User: The target is a bacterial EthD family reductase, possibly a single domain of it. Where does this 87-residue minibinder sit?

Target: MTNDEGRTNSTFVIRPLSFVKTQMLKVISLLKRRDDMSREEFYNWAMEHGERGKNIPTLKQYRINVARLDEPEAAFDAISEMWFDDVAAFDAGFATEVGKAAREDAMAHCSQRVHVRVEENILK

Starting binder: MLTREEARQMLKDIFENNRAQQEQLRGLGSPAWPEPSFKSAKQFDVYMQLAEFAEENGYDFDITKISDEEYYKIMEEFLDYLEEQQQ

Modelled complex:
Amino acid sequence: MTNDEGRTNSTFVIRPLSFVKTQMLKVISLLKRRDDMSREEFYNWAMEHGERGKNIPTLKQYRINVARLDEPEAAFDAISEMWFDDVAAFDAGFATEVGKAAREDAMAHCSQRVHVRVEENILK
Amino acid sequence: MLTREEARQMLKDIFENNRAQQEQLRGLGSPAWPEPSFKSAKQFDVYMQLAEFAEENGYDFDITKISDEEYYKIMEEFLDYLEEQQQ
């Protein structure tokens, strides 16, 4: 961390300025379908769910990754990625009517839902 | 229609499954968190009725945080309520 003192000094002002860019909040969700659903049924649900959930007001970017139907032994049936400005935005989004409905819809269709806040590192 | 014993077993299965997921993540020291989840539409329906009952009766009902003892207490109260509705 480098501080900028703002001093003007013709002789010895060394102020290395370094900013750590604040990353958006990214939440990964890992989902398994209910036991009484086929993978195809879950795939179709996930796409419809995403079409409703994209309207959460504070959600800035949203991707739903659904396990390929030709993968017989996928560890999860879907992995979603959600970006918010910060934790407050996340909480506010899920407090809205759209957000509450999305959370309840996911609860109704999943036998497992696990979330993790991640630090995204783009390496290529 | 479920019998009382079938409903009790289903509510126990729901609780144990969700608790097991929490224990798995705790054992890994993971910052990940689980949300309530259900293996069938029927489990979800019965759970939502229990949750509504708990809220109407003033309980702070959060299956991810509630103690075993309190869950089973609320569960039995709910089952008693359902039987009363049948009379």

Advisor: Its short strand and following loop run along the target strand spanning S111 to R117. They are flanked by contacts with the target's helix at M107 and A108, and its loop at D35 and D36. All structures and outcomes here are computed predictions, untested by experiment.

User: Is the binder improved by P34Q/P36Y/S37Y in the first trial?

Advisor: It appears not; predicted binding worsens greatly. Binder P36 originally hydrogen-bonds through its backbone to target R113, S37 bonds to the backbone of target S111, and P34 makes little contact. The variant has no reliable placement, perhaps because two tyrosines crowd the loop.

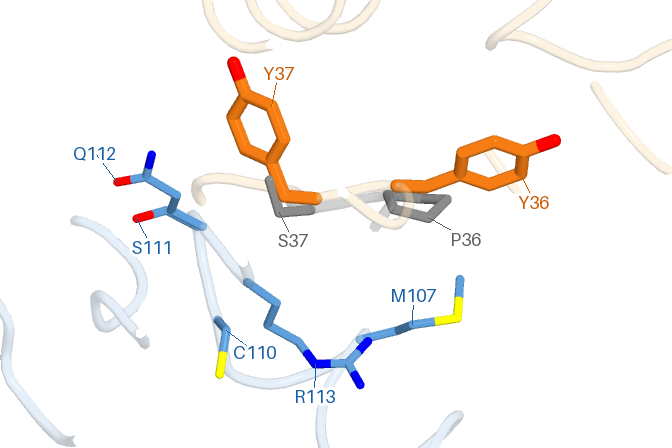
S37Y and P36Y near target S111 and R113, with old side chains gray, new ones orange and target residues blue. Dashes in these pictures mark polar contacts in a single prediction; the discussion ignores those that don't recur across predictions.

User: How does S37A/F38Y/K39E alter target recognition?

Advisor: Predicted recognition worsens sharply, leaving no dependable binding mode. The changes remove S37's hydroxyl, add one to the ring resting on target M107, and put a negative charge beside target D35. Any could be responsible.

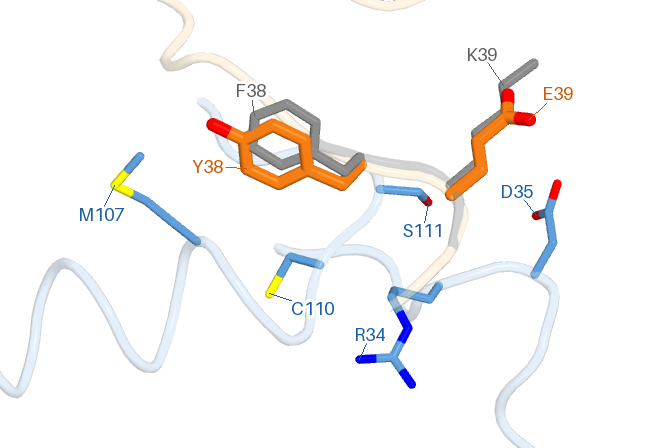
K39E and F38Y near target D35, M107 and C110.

User: What's the binding outcome of P31G/P36L?

Advisor: A predicted improvement, making this the parent sequence, the one later changes build on. Binder L36 keeps the bond to target R113 and adds packing against M107, a plausible gain from pairing nonpolar side chains. G31 has no consistent contact, and S37's hydrogen bond moves from target S111 to R113.

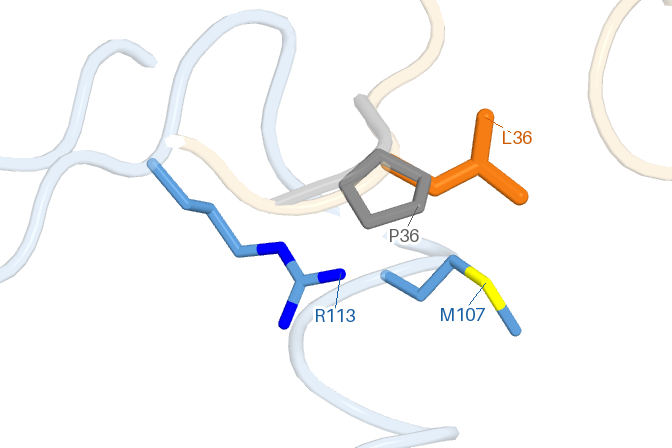
P36L beside target M107 and R113.

User: Is K39R/F44M a stronger binder, a weaker one, or no different?

Advisor: No different in the prediction, so the parent stays. Binder R39 adds a salt bridge to target D35 without evident benefit. In helix 2, M44 covers target M107 and A108 as phenylalanine does.

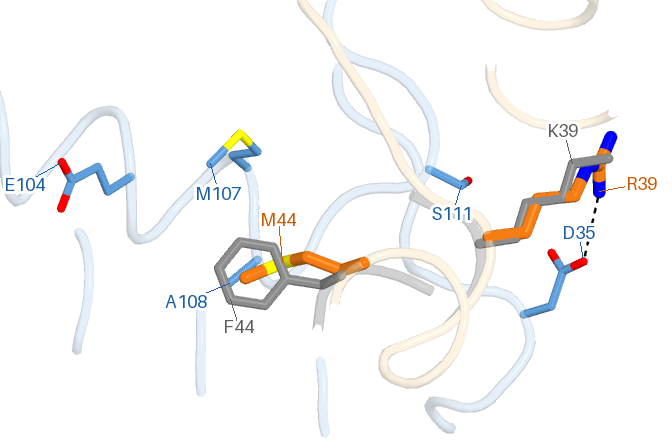
K39R and F44M near target D35, M107 and A108.

User: Does L36Y/A41T represent an improvement?

Advisor: No, a large predicted regression, with no trustworthy complex. In the parent, L36 lies against target M107 and A41's backbone bonds to target D36. Both variants carrying Y36 lose their placement, suggesting the ring fits poorly, though neither isolates it.

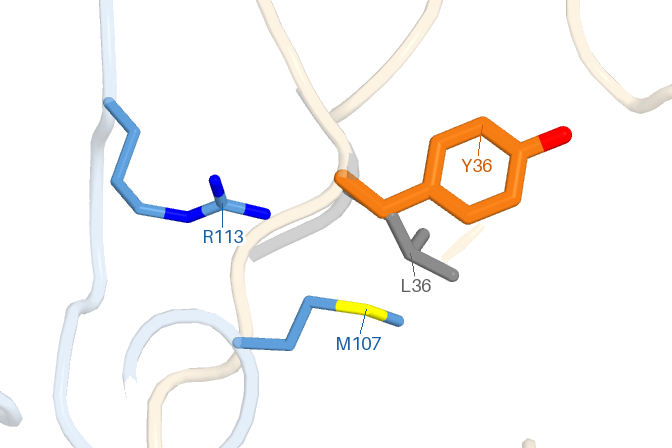
L36Y beside target M107 and R113.

User: Should L25M/E35I/S37G bind worse than the parent?

Advisor: Yes, it is expected to bind far worse, and its position is unresolved. The parent's L25 touches target V114, E35 forms salt bridges with target R103 and R113, and S37 rests on target S111 and Q112. The harmful change cannot be singled out.

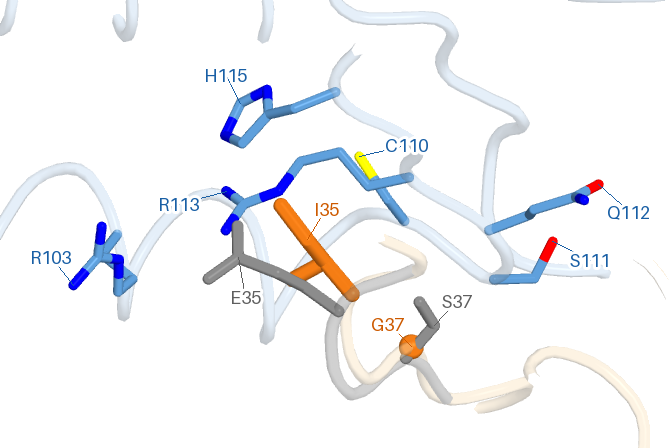
E35I and S37G near target R103, S111, Q112 and R113.

User: Is the binder improved by F38R/A41M?

Advisor: It appears not; predicted binding falls steeply, with no convincing arrangement. Arginine puts a charge where binder F38 meets the nonpolar target M107, a likely mismatch. The larger M41, near target D36, could also contribute.

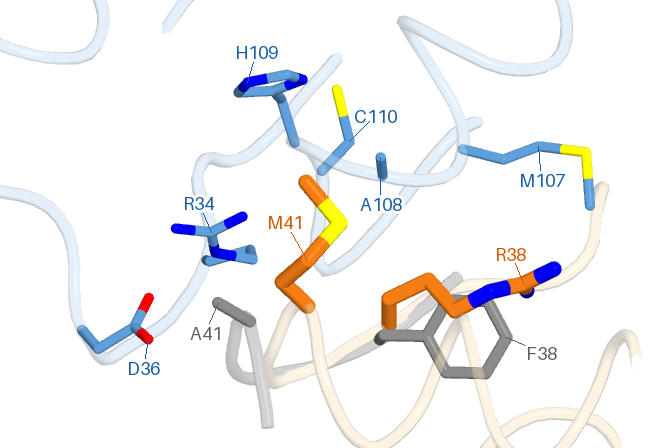
F38R and A41M near target D36, M107 and C110.

User: How does W33M/K39Y affect recognition?

Advisor: It becomes much worse in the prediction. The parent's W33 lies across target H115, V116 and R117, while K39 pairs backbones with target D35. The variant finds no credible fit, so the cause is uncertain.

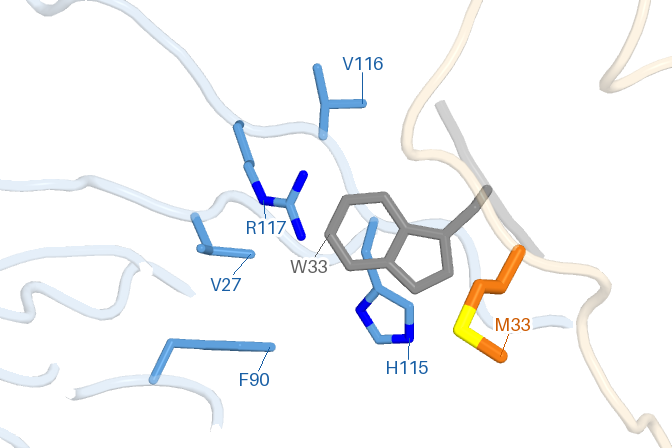
W33M near target H115, V116 and R117, with the variant laid onto the earlier design's pose.

User: What comes of E35G/A41K?

Advisor: A predicted improvement, and a new parent. Binder G35 gives up the salt bridges to target R103 and R113 but retains backbone pairing with R113, so those bridges seem dispensable. K41 keeps the backbone bond to target D36, where a positive charge may help. Binder S37 bonds to target S111 again, and M48 reaches target E104.

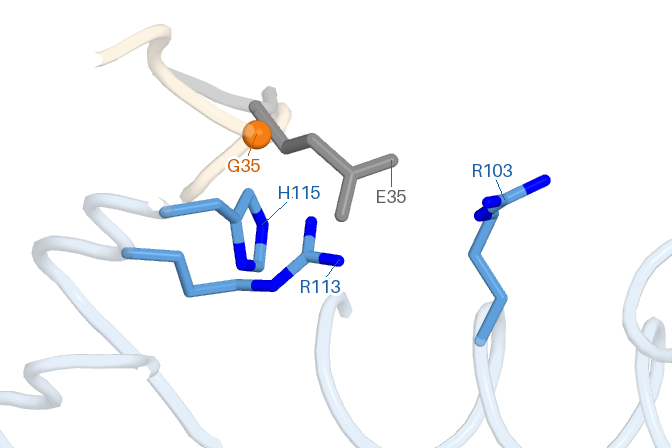
E35G near target R103, R113 and H115.

User: Where does N17H/Q24L/W33Y fall: stronger, weaker or unchanged?

Advisor: Stronger, as modelled, and it becomes the parent. In helix 1, H17 gains a hydrogen bond to target S111's backbone and Q21 gains one to target Q112; L24 makes no lasting contact. Y33 holds target H115 but releases V116 and R117, and M48 leaves target E104. The new bonds may outweigh those losses.

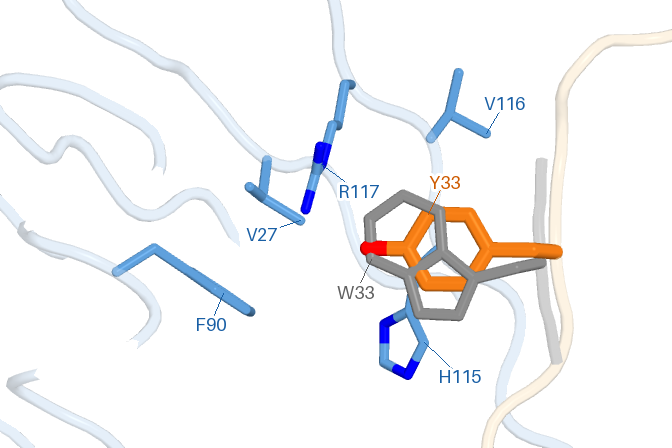
W33Y near target H115, V116 and R117.

User: Is F38R/F44A an improvement?

Advisor: No, a major predicted regression, without a reliable complex. Both binder rings covering target M107 are removed, which probably strips away important nonpolar packing.

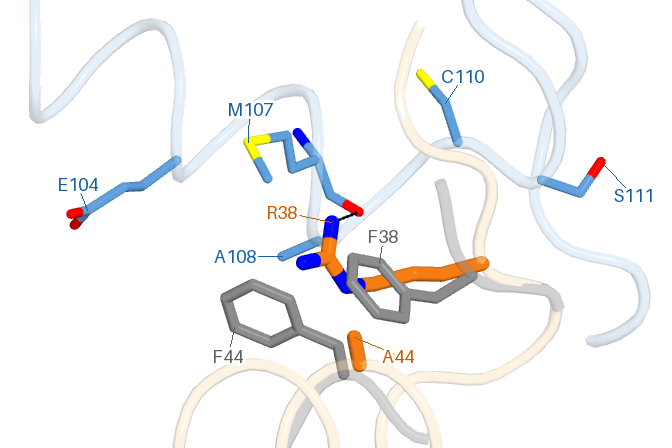
F38R and F44A near target M107 and A108.

User: Should S30D/P34A/S40T bind worse than the parent?

Advisor: No, it is predicted to bind better, and is carried forward. These positions have little or no target contact before or after, although binder M48 returns to target E104. The contacts offer no clear explanation.

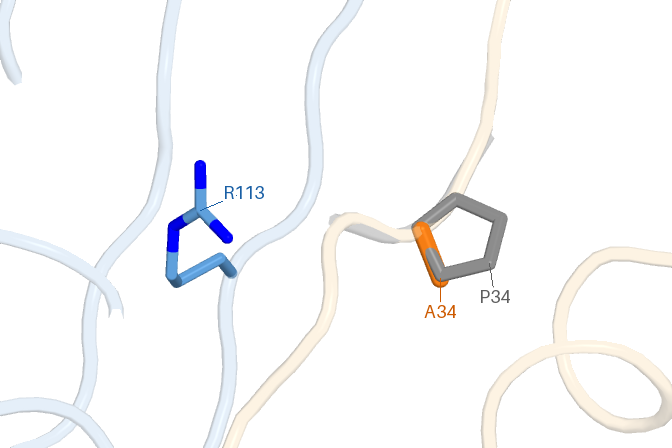
P34A near target R113.

User: Is the binder improved by L36M/K41Y/F44I?

Advisor: It appears not; computed binding is far worse. Binder M36 preserves leucine's contacts, but Y41 loses the packing lysine now makes on target R34. I44 keeps target A108 while losing M107, and M48 leaves target E104. Thinner coverage of the target's helix and loop may explain the drop.

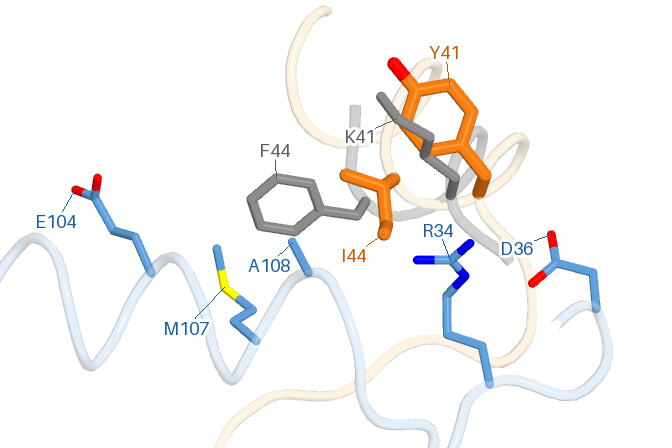
F44I and K41Y near target R34, M107 and A108.

User: How does L25A/E52K alter recognition?

Advisor: Predicted recognition improves, giving a new parent. Shortening binder L25 removes its contact with target V114, and position 52 has no persistent contact either way. The gain is not explained by the contacts.

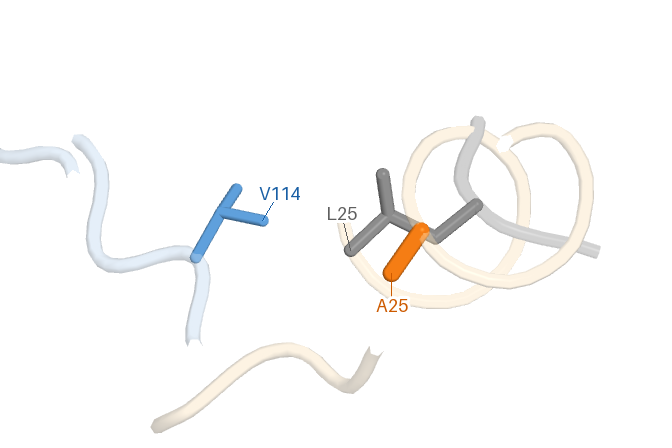
L25A beside target V114.

User: What's the binding outcome of G31M/Y33N?

Advisor: No meaningful predicted shift, so the parent stands. Binder M31 keeps the backbone pairing G31 now has with target R117, and N33 still pairs with and touches target H115. An aromatic ring seems unnecessary at 33.

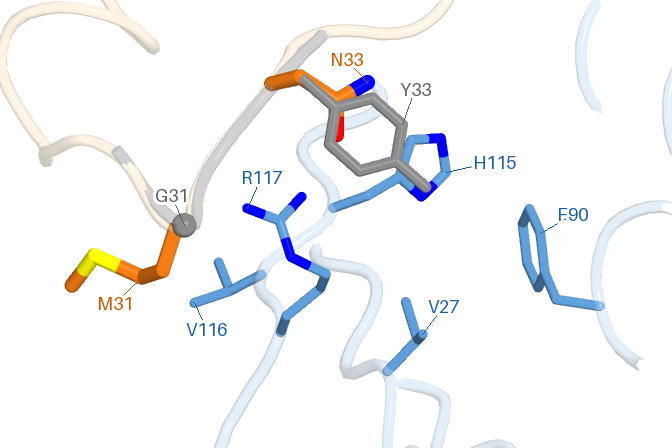
Y33N and G31M near target H115 and R117.

User: Is L24F/F38W/Y47F stronger, weaker or unchanged?

Advisor: Weaker, according to the prediction. Binder F24 gains target V114, W38 retains M107 and C110, and F47 loses tyrosine's faint touch on M107. However, binder D30 loses its backbone bond to target R117, and F44 and M48 both leave target E104. The bulkier rings may shift the interface.

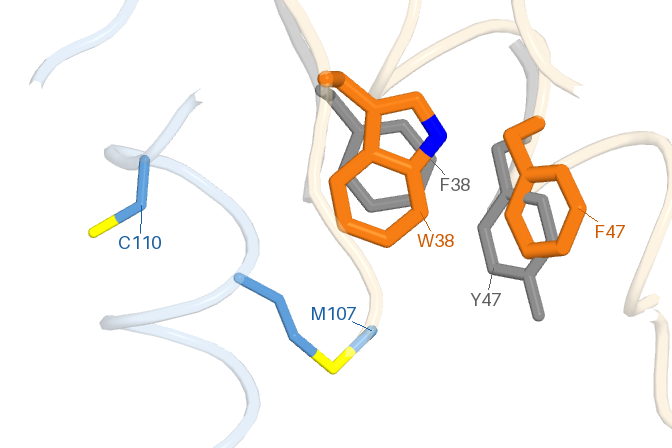
F38W and Y47F near target M107 and C110.

User: Does Y33F/G35Y represent an improvement?

Advisor: No, a large predicted regression. Backbone pairing survives, and binder Y35 adds packing on target R103, R113 and H115. Yet F33 stops packing on H115, and F44 and M48 lose target E104. The added ring may displace more useful contacts.

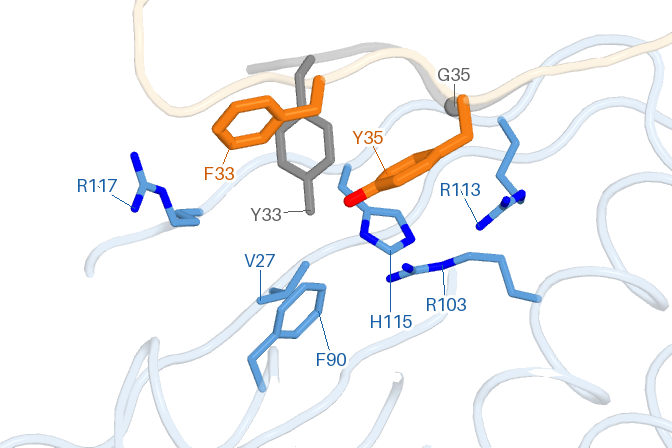
Y33F and G35Y near target R103, R113 and H115.

User: Which design is best overall?

Advisor: The parent established by L25A/E52K, which also carries P31G/P36L, E35G/A41K, N17H/Q24L/W33Y and S30D/P34A/S40T. It is predicted to bind far better than the start, with a confidently modelled interface.

Final binder: MLTREEARQMLKDIFEHNRAQQELARGLGDGAYAGLSFKTKKQFDVYMQLAKFAEENGYDFDITKISDEEYYKIMEEFLDYLEEQQQ

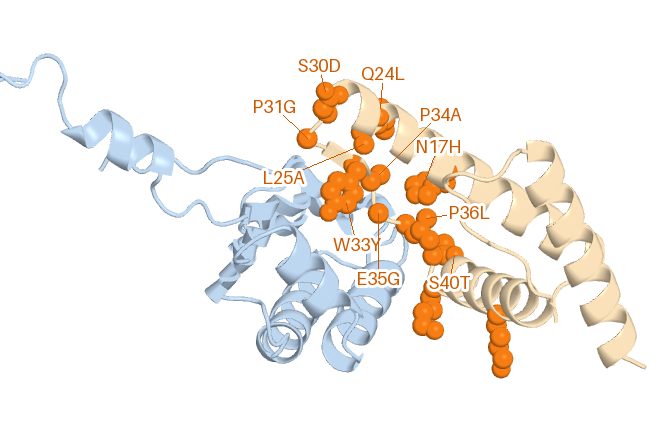
The final complex, with the target pale blue, the binder pale orange and side chains that differ from the start as orange spheres.

User: What does this target want from a binder?

Advisor: The predictions favor backbone pairing, with binder positions 31, 33, 35, 38 and 39 meeting target R117, H115, R113, C110 and D35, respectively. Glycine suffices at 35, and tyrosine or asparagine suits 33.

They also favor nonpolar cover over the target's helix: leucine at binder 36, phenylalanine at 38, and phenylalanine or possibly methionine at 44, all against M107, with M48 on target E104. Around this, binder H17, Q21 and S37 supply hydrogen bonds to target S111 and Q112, while K39 and K41 lie against the target loop from R34 to D36.

The predictions disfavor variants with tyrosine at binder 36, bulky residues at 35, replacements for S37 or F38, or alanine or isoleucine at 44. Every trial combines changes, so these individual preferences remain inferences.